# Reading a nanobody interface on a ComEA family protein

A single leucine with glutamates on either side of it in the sequence gives this site its character: a greasy foothold in acidic surroundings. It belongs to a ComEA family DNA-binding protein from Corynebacterium accolens, and the binder is a nanobody, a small single-domain antibody. No binding has been measured here: the structures, contacts and rankings are all computed predictions.

Target sequence: PDPALADAPTAAPAGGDKISLNSATAAELMELNGVGEVTAEAIVSFREERGGFKDVEELLEVSGIGPAKFAKLKDDVQL

Starting nanobody: DVQLQASGGGSVQAGGSLRLSCVASQNIDSFILMGWYRQVPGSQRERVALIFGDEIDYAGSVEGRFTISRDNAKNSIYLQMNNLKPEDSAVYYCRAFDDNDYWGQGTQVTVSS

Residues are numbered sequentially along each chain shown, so the nanobody's numbers don't follow an antibody scheme.

## The site before any change

The leucine is the target's L60, with E57, E58 and E61 close by. P67, F70 and A71 extend the nonpolar surface, while K74 adds a positive charge. In the starting nanobody, I32 and L33 in CDR1 and F52 in CDR2 all touch L60, and F52 also reaches P67, F70 and A71. L50 lies against E57. Around them are charged pairs: the binder's D57 with K74, R95 with D55 and E57, and D101 with K54.

Each round makes one or more substitutions in the template, which is the best-ranked design so far. A variant replaces the template only if it ranks higher.

## L60 and the charges around it

What happens if three contact residues change but keep their general character, with L33I in CDR1, D57E in CDR2 and R95K in CDR3? The variant is a poorer predicted binder, so the starting design remains the template. L33 touches E57 and L60, D57 pairs with K74, and R95 bridges D55 and E57. The replacements preserve greasiness or charge, but the model finds no dependable placement for them. Small differences in shape and length may matter here, though the round can't say at which position.

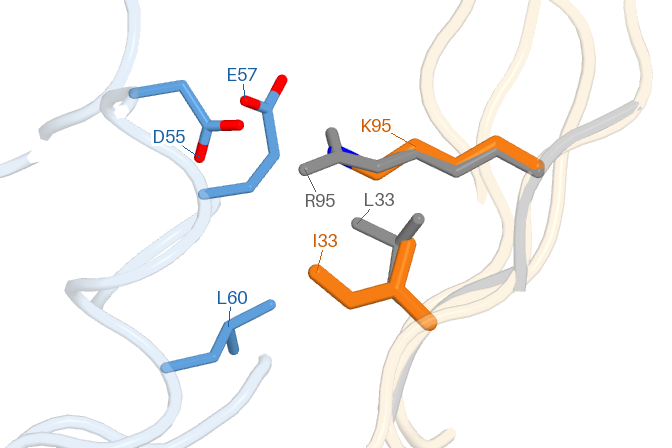
L33I and R95K, with the old side chains in gray, the new ones in orange and the target's D55, E57 and L60 in blue, the variant laid onto the earlier design's pose. In every panel, a dashed line is a polar contact in that particular model; the description keeps to bonds found in a majority of the models.

Can CDR1 take a lysine while CDR2 gives up its aromatic ring, through I32K, M34L and F52I together? This variant ranks lower too, and the template stays. I32 rests on L60, F52 covers L60, P67, F70 and A71, and M34 has no lasting contact with the target. Lysine could find partners among the acids, but isoleucine offers less surface than phenylalanine. With no trustworthy pose for the variant, the loss can't be pinned on any one of the three.

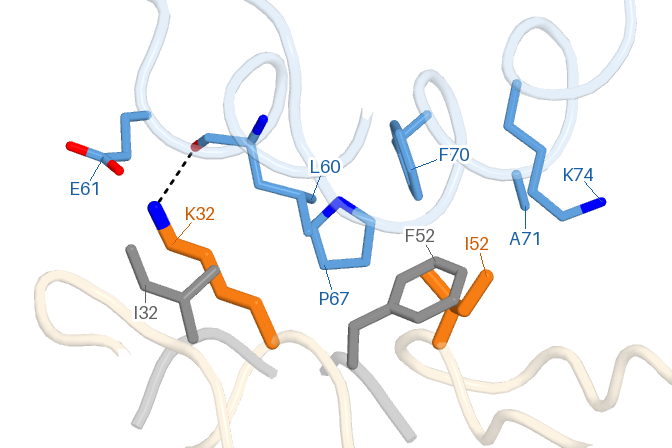
I32K and F52I beside the target's L60, E61, P67, F70, A71 and K74.

Suppose I32K and F52I return, this time with M34 untouched and D101S added in CDR3? Now predicted binding is stronger, and all three substitutions enter the template. K32 makes only light contact with L60 and E61, while I52 still covers L60, P67 and F70. D101 had paired with K54 but also sat near D55, a like charge; S101 has no lasting contact. Elsewhere, the binder's R47 now forms a salt bridge with E57, and Y37 also rests against E57. Relief from the D101–D55 repulsion may help, but the credit belongs to the set. Nor does the comparison with the previous round settle whether leaving M34 alone or changing D101 made the difference.

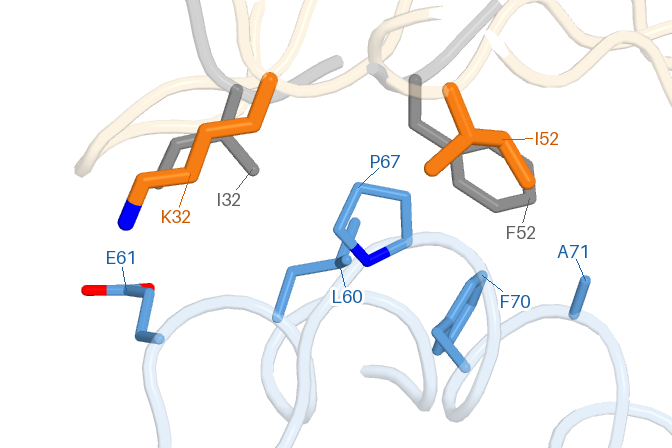
I32K and F52I beside the target's L60, E61, P67, F70 and A71.

## One position in each loop

Would a larger, aromatic side chain at CDR1's L33 make more of the leucine it touches? L33F ranks far lower, and the template keeps L33. In the template, L33 sits against L60. Phenylalanine is also nonpolar, so lost greasiness is not the problem; its extra bulk may be, although the variant has no reliable pose in which to check.

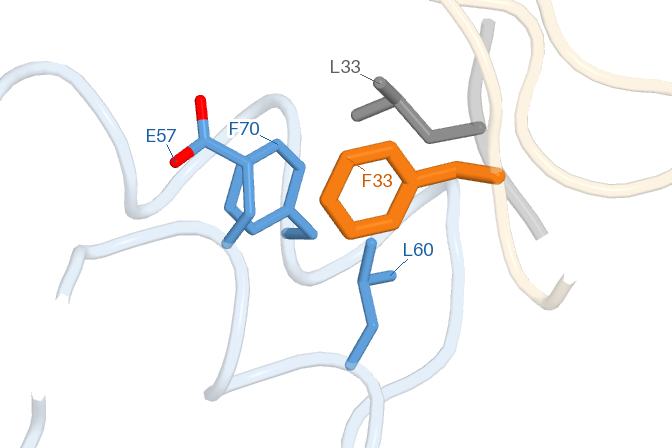
L33F beside the target's E57, L60 and F70.

Could S101 in CDR3, which has no steady partner, become a charged contact through S101R? The change is expected to reduce affinity by a large margin, so S101 stays. Arginine could in principle attract D55, but K54 is also nearby and would repel it. That charge conflict, or simply the much larger side chain, may be the trouble. The model gives no settled interface that would tell them apart.

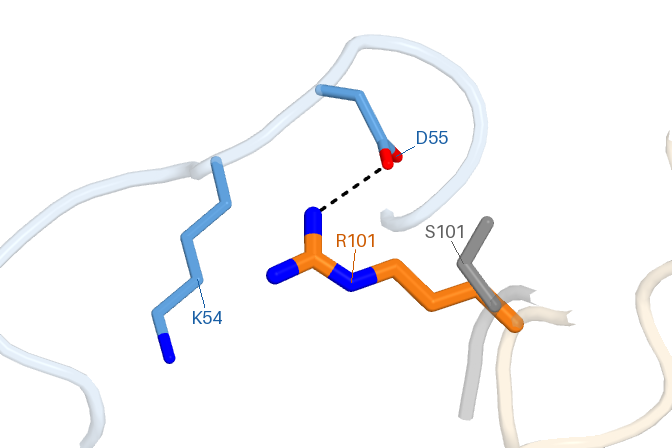
S101R beside the target's K54 and D55.

Does CDR2's L50 need to be greasy when its neighbors include charged residues? L50Q is a far poorer predicted binder, and leucine remains. L50 lies along K74 in this template and along E57 in the starting design, and both targets have carbon chains that a nonpolar side chain can rest on. Glutamine is close in size but polar, so the likely cost is that greasy contact. The variant's own contacts can't be read with any confidence.

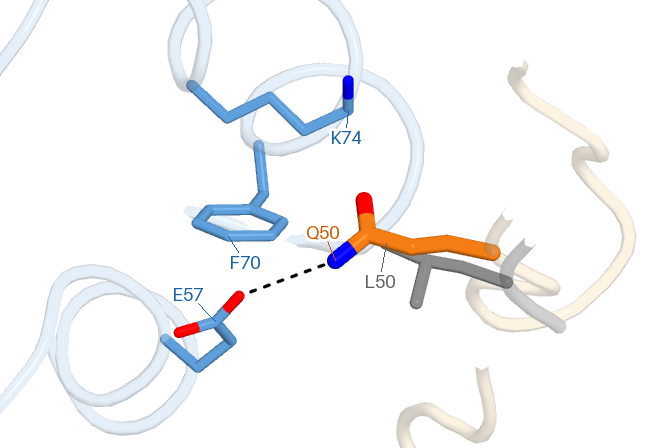
L50Q beside the target's E57, F70 and K74.

## Toward A68 and E61

What if two acids become leucines, with E55L in CDR2 and D98L in CDR3? This pair ranks higher, and both leucines join the template. E55 had rested on P67; L55 rests on A68, a small nonpolar residue that suits leucine better than a charged side chain. Position 98 grazes E61 before and after, though the change does remove a negative charge near that acid. S101 gains a hydrogen bond to D55, while D57 keeps its salt bridge with K74 but loses its wider contact there. The two substitutions were not tried apart, so they share the gain.

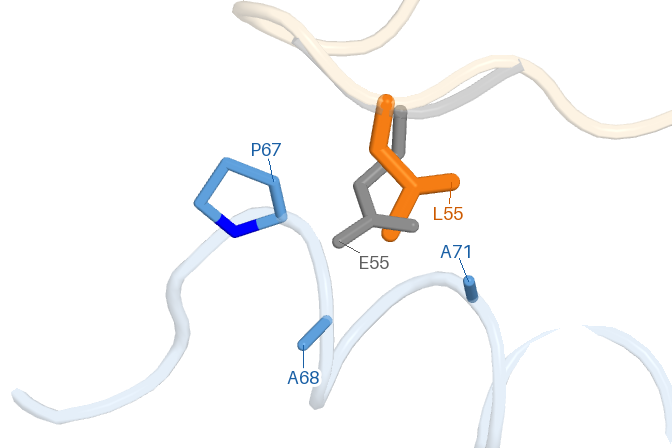
E55L beside the target's P67, A68 and A71.

How much can the greasy core be trimmed or made polar, with L33D, I52V and F97T together? The result ranks far lower, and the template is unchanged. L33 touches L60 and F70, I52 covers L60, P67, F70 and A71, and CDR3's F97 spans E57, E58, L60 and E61. Aspartate puts a negative charge among nonpolar and acidic residues, a plausible source of harm, while valine and threonine offer less nonpolar surface. No stable arrangement emerges, and the three effects can't be separated.

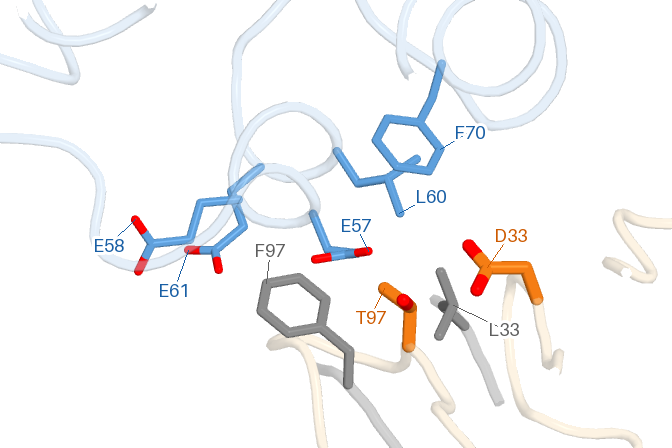
L33D and F97T beside the target's E57, E58, L60, E61 and F70.

Is it enough to keep both positions nonpolar, using I52L and F97A? Predicted binding is far weaker, so I52 and F97 remain. Leucine has the same number of atoms as isoleucine but a different branching pattern. Alanine is far smaller than phenylalanine and probably leaves much of F97's contact with L60 and the surrounding glutamates unfilled. Still, the pair was tested together and yields no dependable pose.

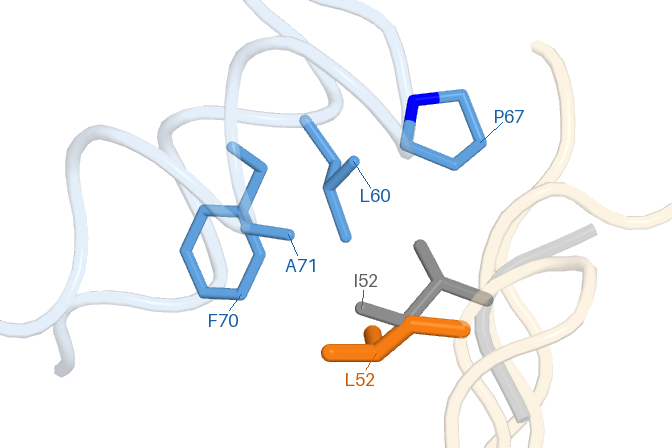
I52L beside the target's L60, P67, F70 and A71.

Might a slimmer CDR1 residue work with a more polar CDR3, through L33V, F97N and D99H? This is another far poorer predicted binder, and the template holds. Valine shortens the side chain that meets L60 and F70, and asparagine puts a polar group where F97 had covered L60. Histidine replaces D99, which only brushes E61. Lost nonpolar contact is the simplest explanation, but the interface is not modeled confidently enough to assign blame.

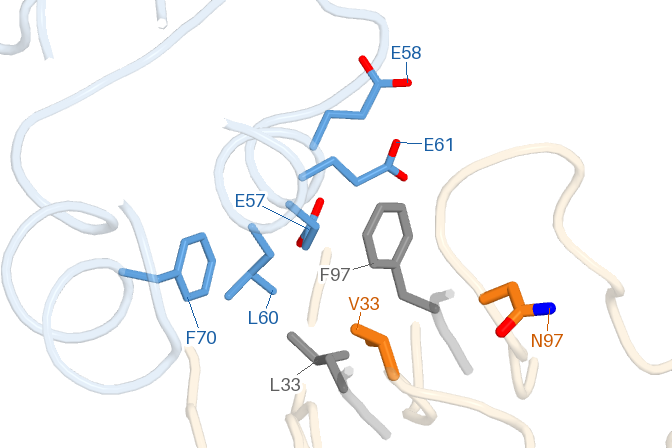
L33V and F97N beside the target's E57, E58, L60, E61 and F70.

## The edges of CDR1 and CDR3

Does a CDR1 residue that never settles against the target still matter, as tested by D29A? The variant ranks level with the template, which is kept as it was. Neither D29 nor A29 has a steady contact with the target, so a flat result fits. Removing this negative charge makes no visible difference.

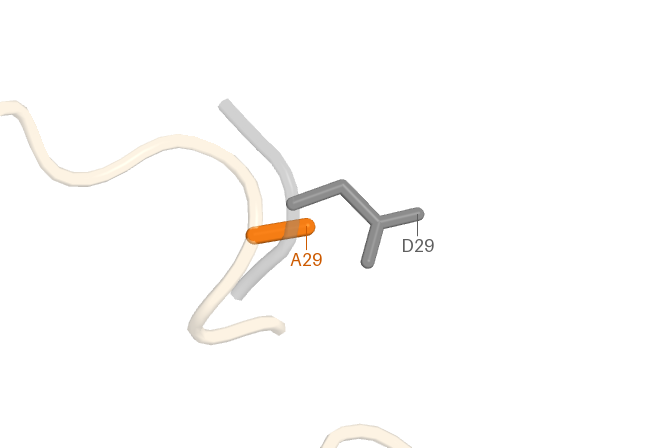
D29A, with no target residue close enough to be drawn.

Can CDR3 swap grease for hydrogen-bonding groups at two positions, with F97N and S101H? The pair is expected to reduce affinity severely, and neither change is kept. F97 covers E57, E58, L60 and E61, while S101 has a hydrogen bond to D55. Asparagine gives up nonpolar contact with L60, and histidine is much bulkier than serine. Either could hurt, and the variant lacks a clear pose to choose between them.

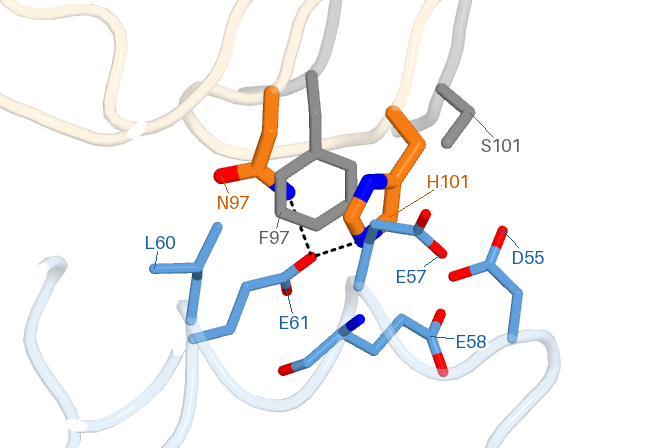
F97N and S101H beside the target's D55, E57, E58, L60 and E61.

Would reversing the charge next to E61 help, using D99K? It ranks about the same, so the template retains D99. The contacts look richer: K99 makes a hydrogen bond to E61 through its backbone, and K32 gains a salt bridge with E61 and a hydrogen bond to the backbone of L60. Opposite charges should attract, yet the ranking doesn't move, and the contacts don't explain why.

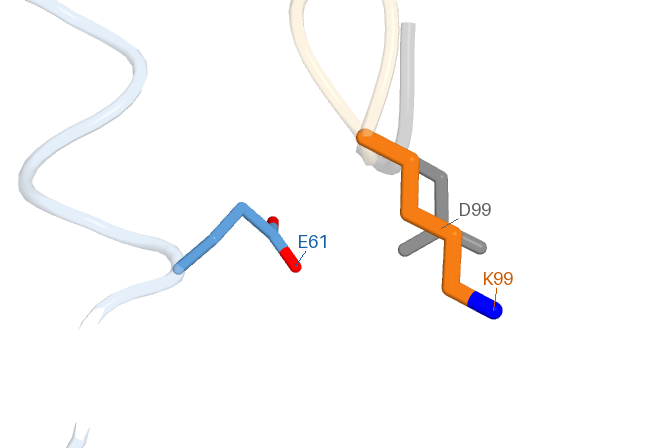
D99K beside the target's E61.

What if position 97 becomes an acid while its neighbors change more gently, in I52L, F97D and D99N? This variant ranks far lower, leaving the template in place. Aspartate loses F97's greasy contact with L60 and brings a negative charge toward E57, E58 and E61, so repulsion is a reasonable suspect. I52L also alters the contact with L60, P67, F70 and A71, and the model offers no firm pose to divide the damage.

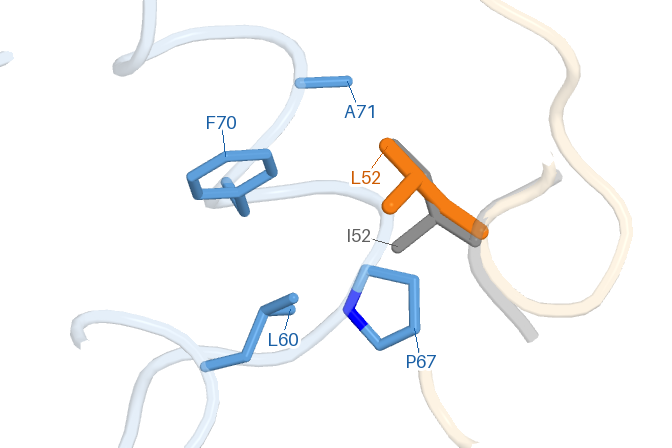
I52L beside the target's L60, P67, F70 and A71.

## The salt bridges

Can CDR3 do without its arginine, with R95L made alongside L55T and S101Y? Predicted binding is far weaker, and all three template residues stay. R95 forms salt bridges with D55 and E57, which an uncharged leucine cannot do. Threonine is also less greasy than the L55 that rests on A68, and tyrosine is much larger than the S101 that hydrogen-bonds to D55. The lost charge pairing is a strong candidate, but not an isolated one.

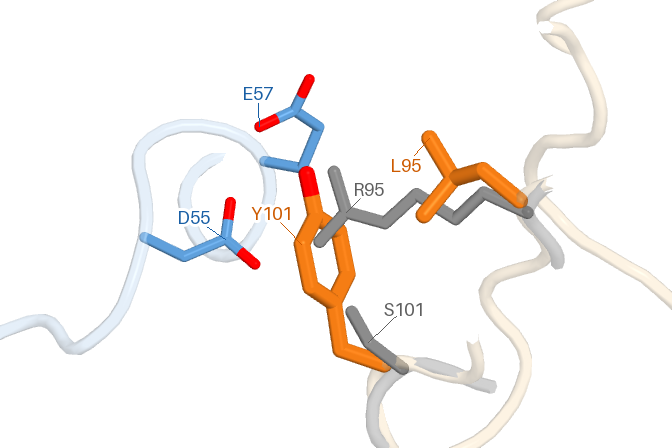
R95L and S101Y beside the target's D55 and E57, the variant laid onto the earlier design's pose.

Does keeping a positive charge at position 95 rescue a broader change, in R95K with I52Y and D57I? No: the variant ranks far lower, and the template carries on. Lysine could still pair with D55 or E57, but isoleucine cannot replace D57's salt bridge with K74. Tyrosine is also larger and more polar than the I52 that meets L60, P67, F70 and A71. Losing the D57–K74 pairing may weigh heavily, though no confident interface shows how the three changes combine.

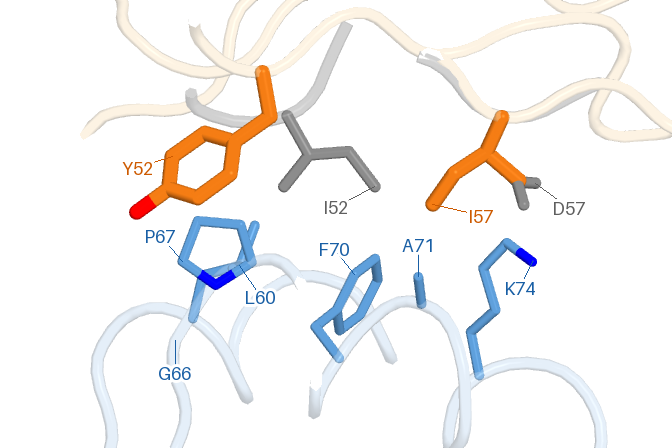
I52Y and D57I beside the target's L60, G66, P67, F70, A71 and K74, the variant laid onto the earlier design's pose.

## CDR3 beside E57 and L60

What if F97 gives up its ring but stays firmly nonpolar, through F97I alone? This ranks far higher, and I97 enters the template. F97 had spread over E57, E58, L60 and E61; I97 keeps only E57 and L60. The binder shifts as a whole: K32 gains a hydrogen bond to the backbone of L60 and contact with P67, and L33 reaches E57. In exchange, R47 loses its salt bridges with E57 and D75 and its contact with K74. A compact greasy side chain may allow a better overall fit, which would also suit the poor results with smaller or more polar residues here.

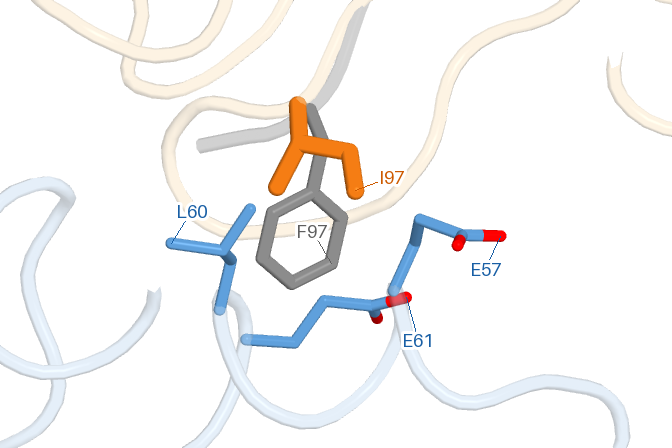
F97I beside the target's E57, L60 and E61, with the old binder laid onto the new pose.

## The final design

The last template is the best overall, and it ranks far above the starting nanobody. It carries I32K, F52I, E55L, F97I, D98L and D101S.

Final nanobody: DVQLQASGGGSVQAGGSLRLSCVASQNIDSFKLMGWYRQVPGSQRERVALIIGDLIDYAGSVEGRFTISRDNAKNSIYLQMNNLKPEDSAVYYCRAILDNSYWGQGTQVTVSS

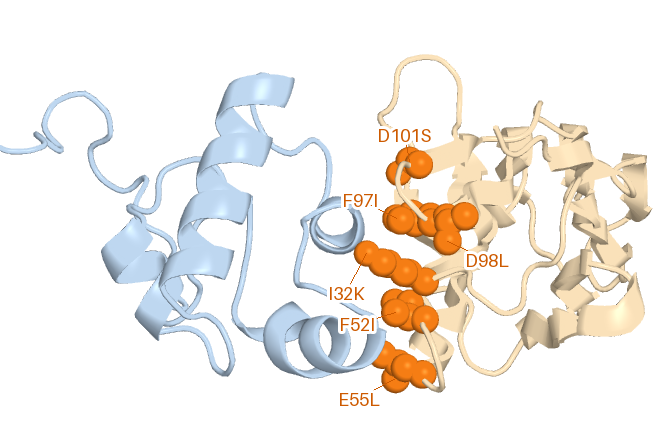
The whole final complex, with the target in pale blue, the binder in pale orange and the side chains that differ from the start as orange spheres.

## What this site wants from a binder

The predictions favor a compact nonpolar center around L60. Position 33 is best left as leucine: phenylalanine fails alone, while isoleucine, valine and aspartate fail only in company. Position 50 also favors leucine over glutamine. At 52, isoleucine belongs to a successful set and touches L60, P67 and F70; valine, leucine and tyrosine appear only in losing combinations. Position 97 gives the clearest lesson, since isoleucine beats phenylalanine on its own. Alanine, threonine, asparagine and aspartate all fare badly there, though never tested alone.

Around that center, charge should be matched. R95 faces D55 and E57, and D57 faces K74; every replacement tried at either position loses, always alongside other changes. K32 suits its surroundings in the final model, where it hydrogen-bonds to the backbone of L60 and I65, but its benefit was never isolated. Leucine at 55, now against A71 and K74, comes with the same caution, as does leucine at 98.

Position 101 favors a small polar residue. In the final model, S101 hydrogen-bonds to E61, whereas arginine alone is strongly disfavored and histidine and tyrosine lose in company. Positions 29 and 99 look more tolerant, as D29A and D99K leave the ranking about level. The main things to avoid are polar or acidic groups against L60, extra bulk at 33 or 101, and the loss of the charged pairs at 57 and 95.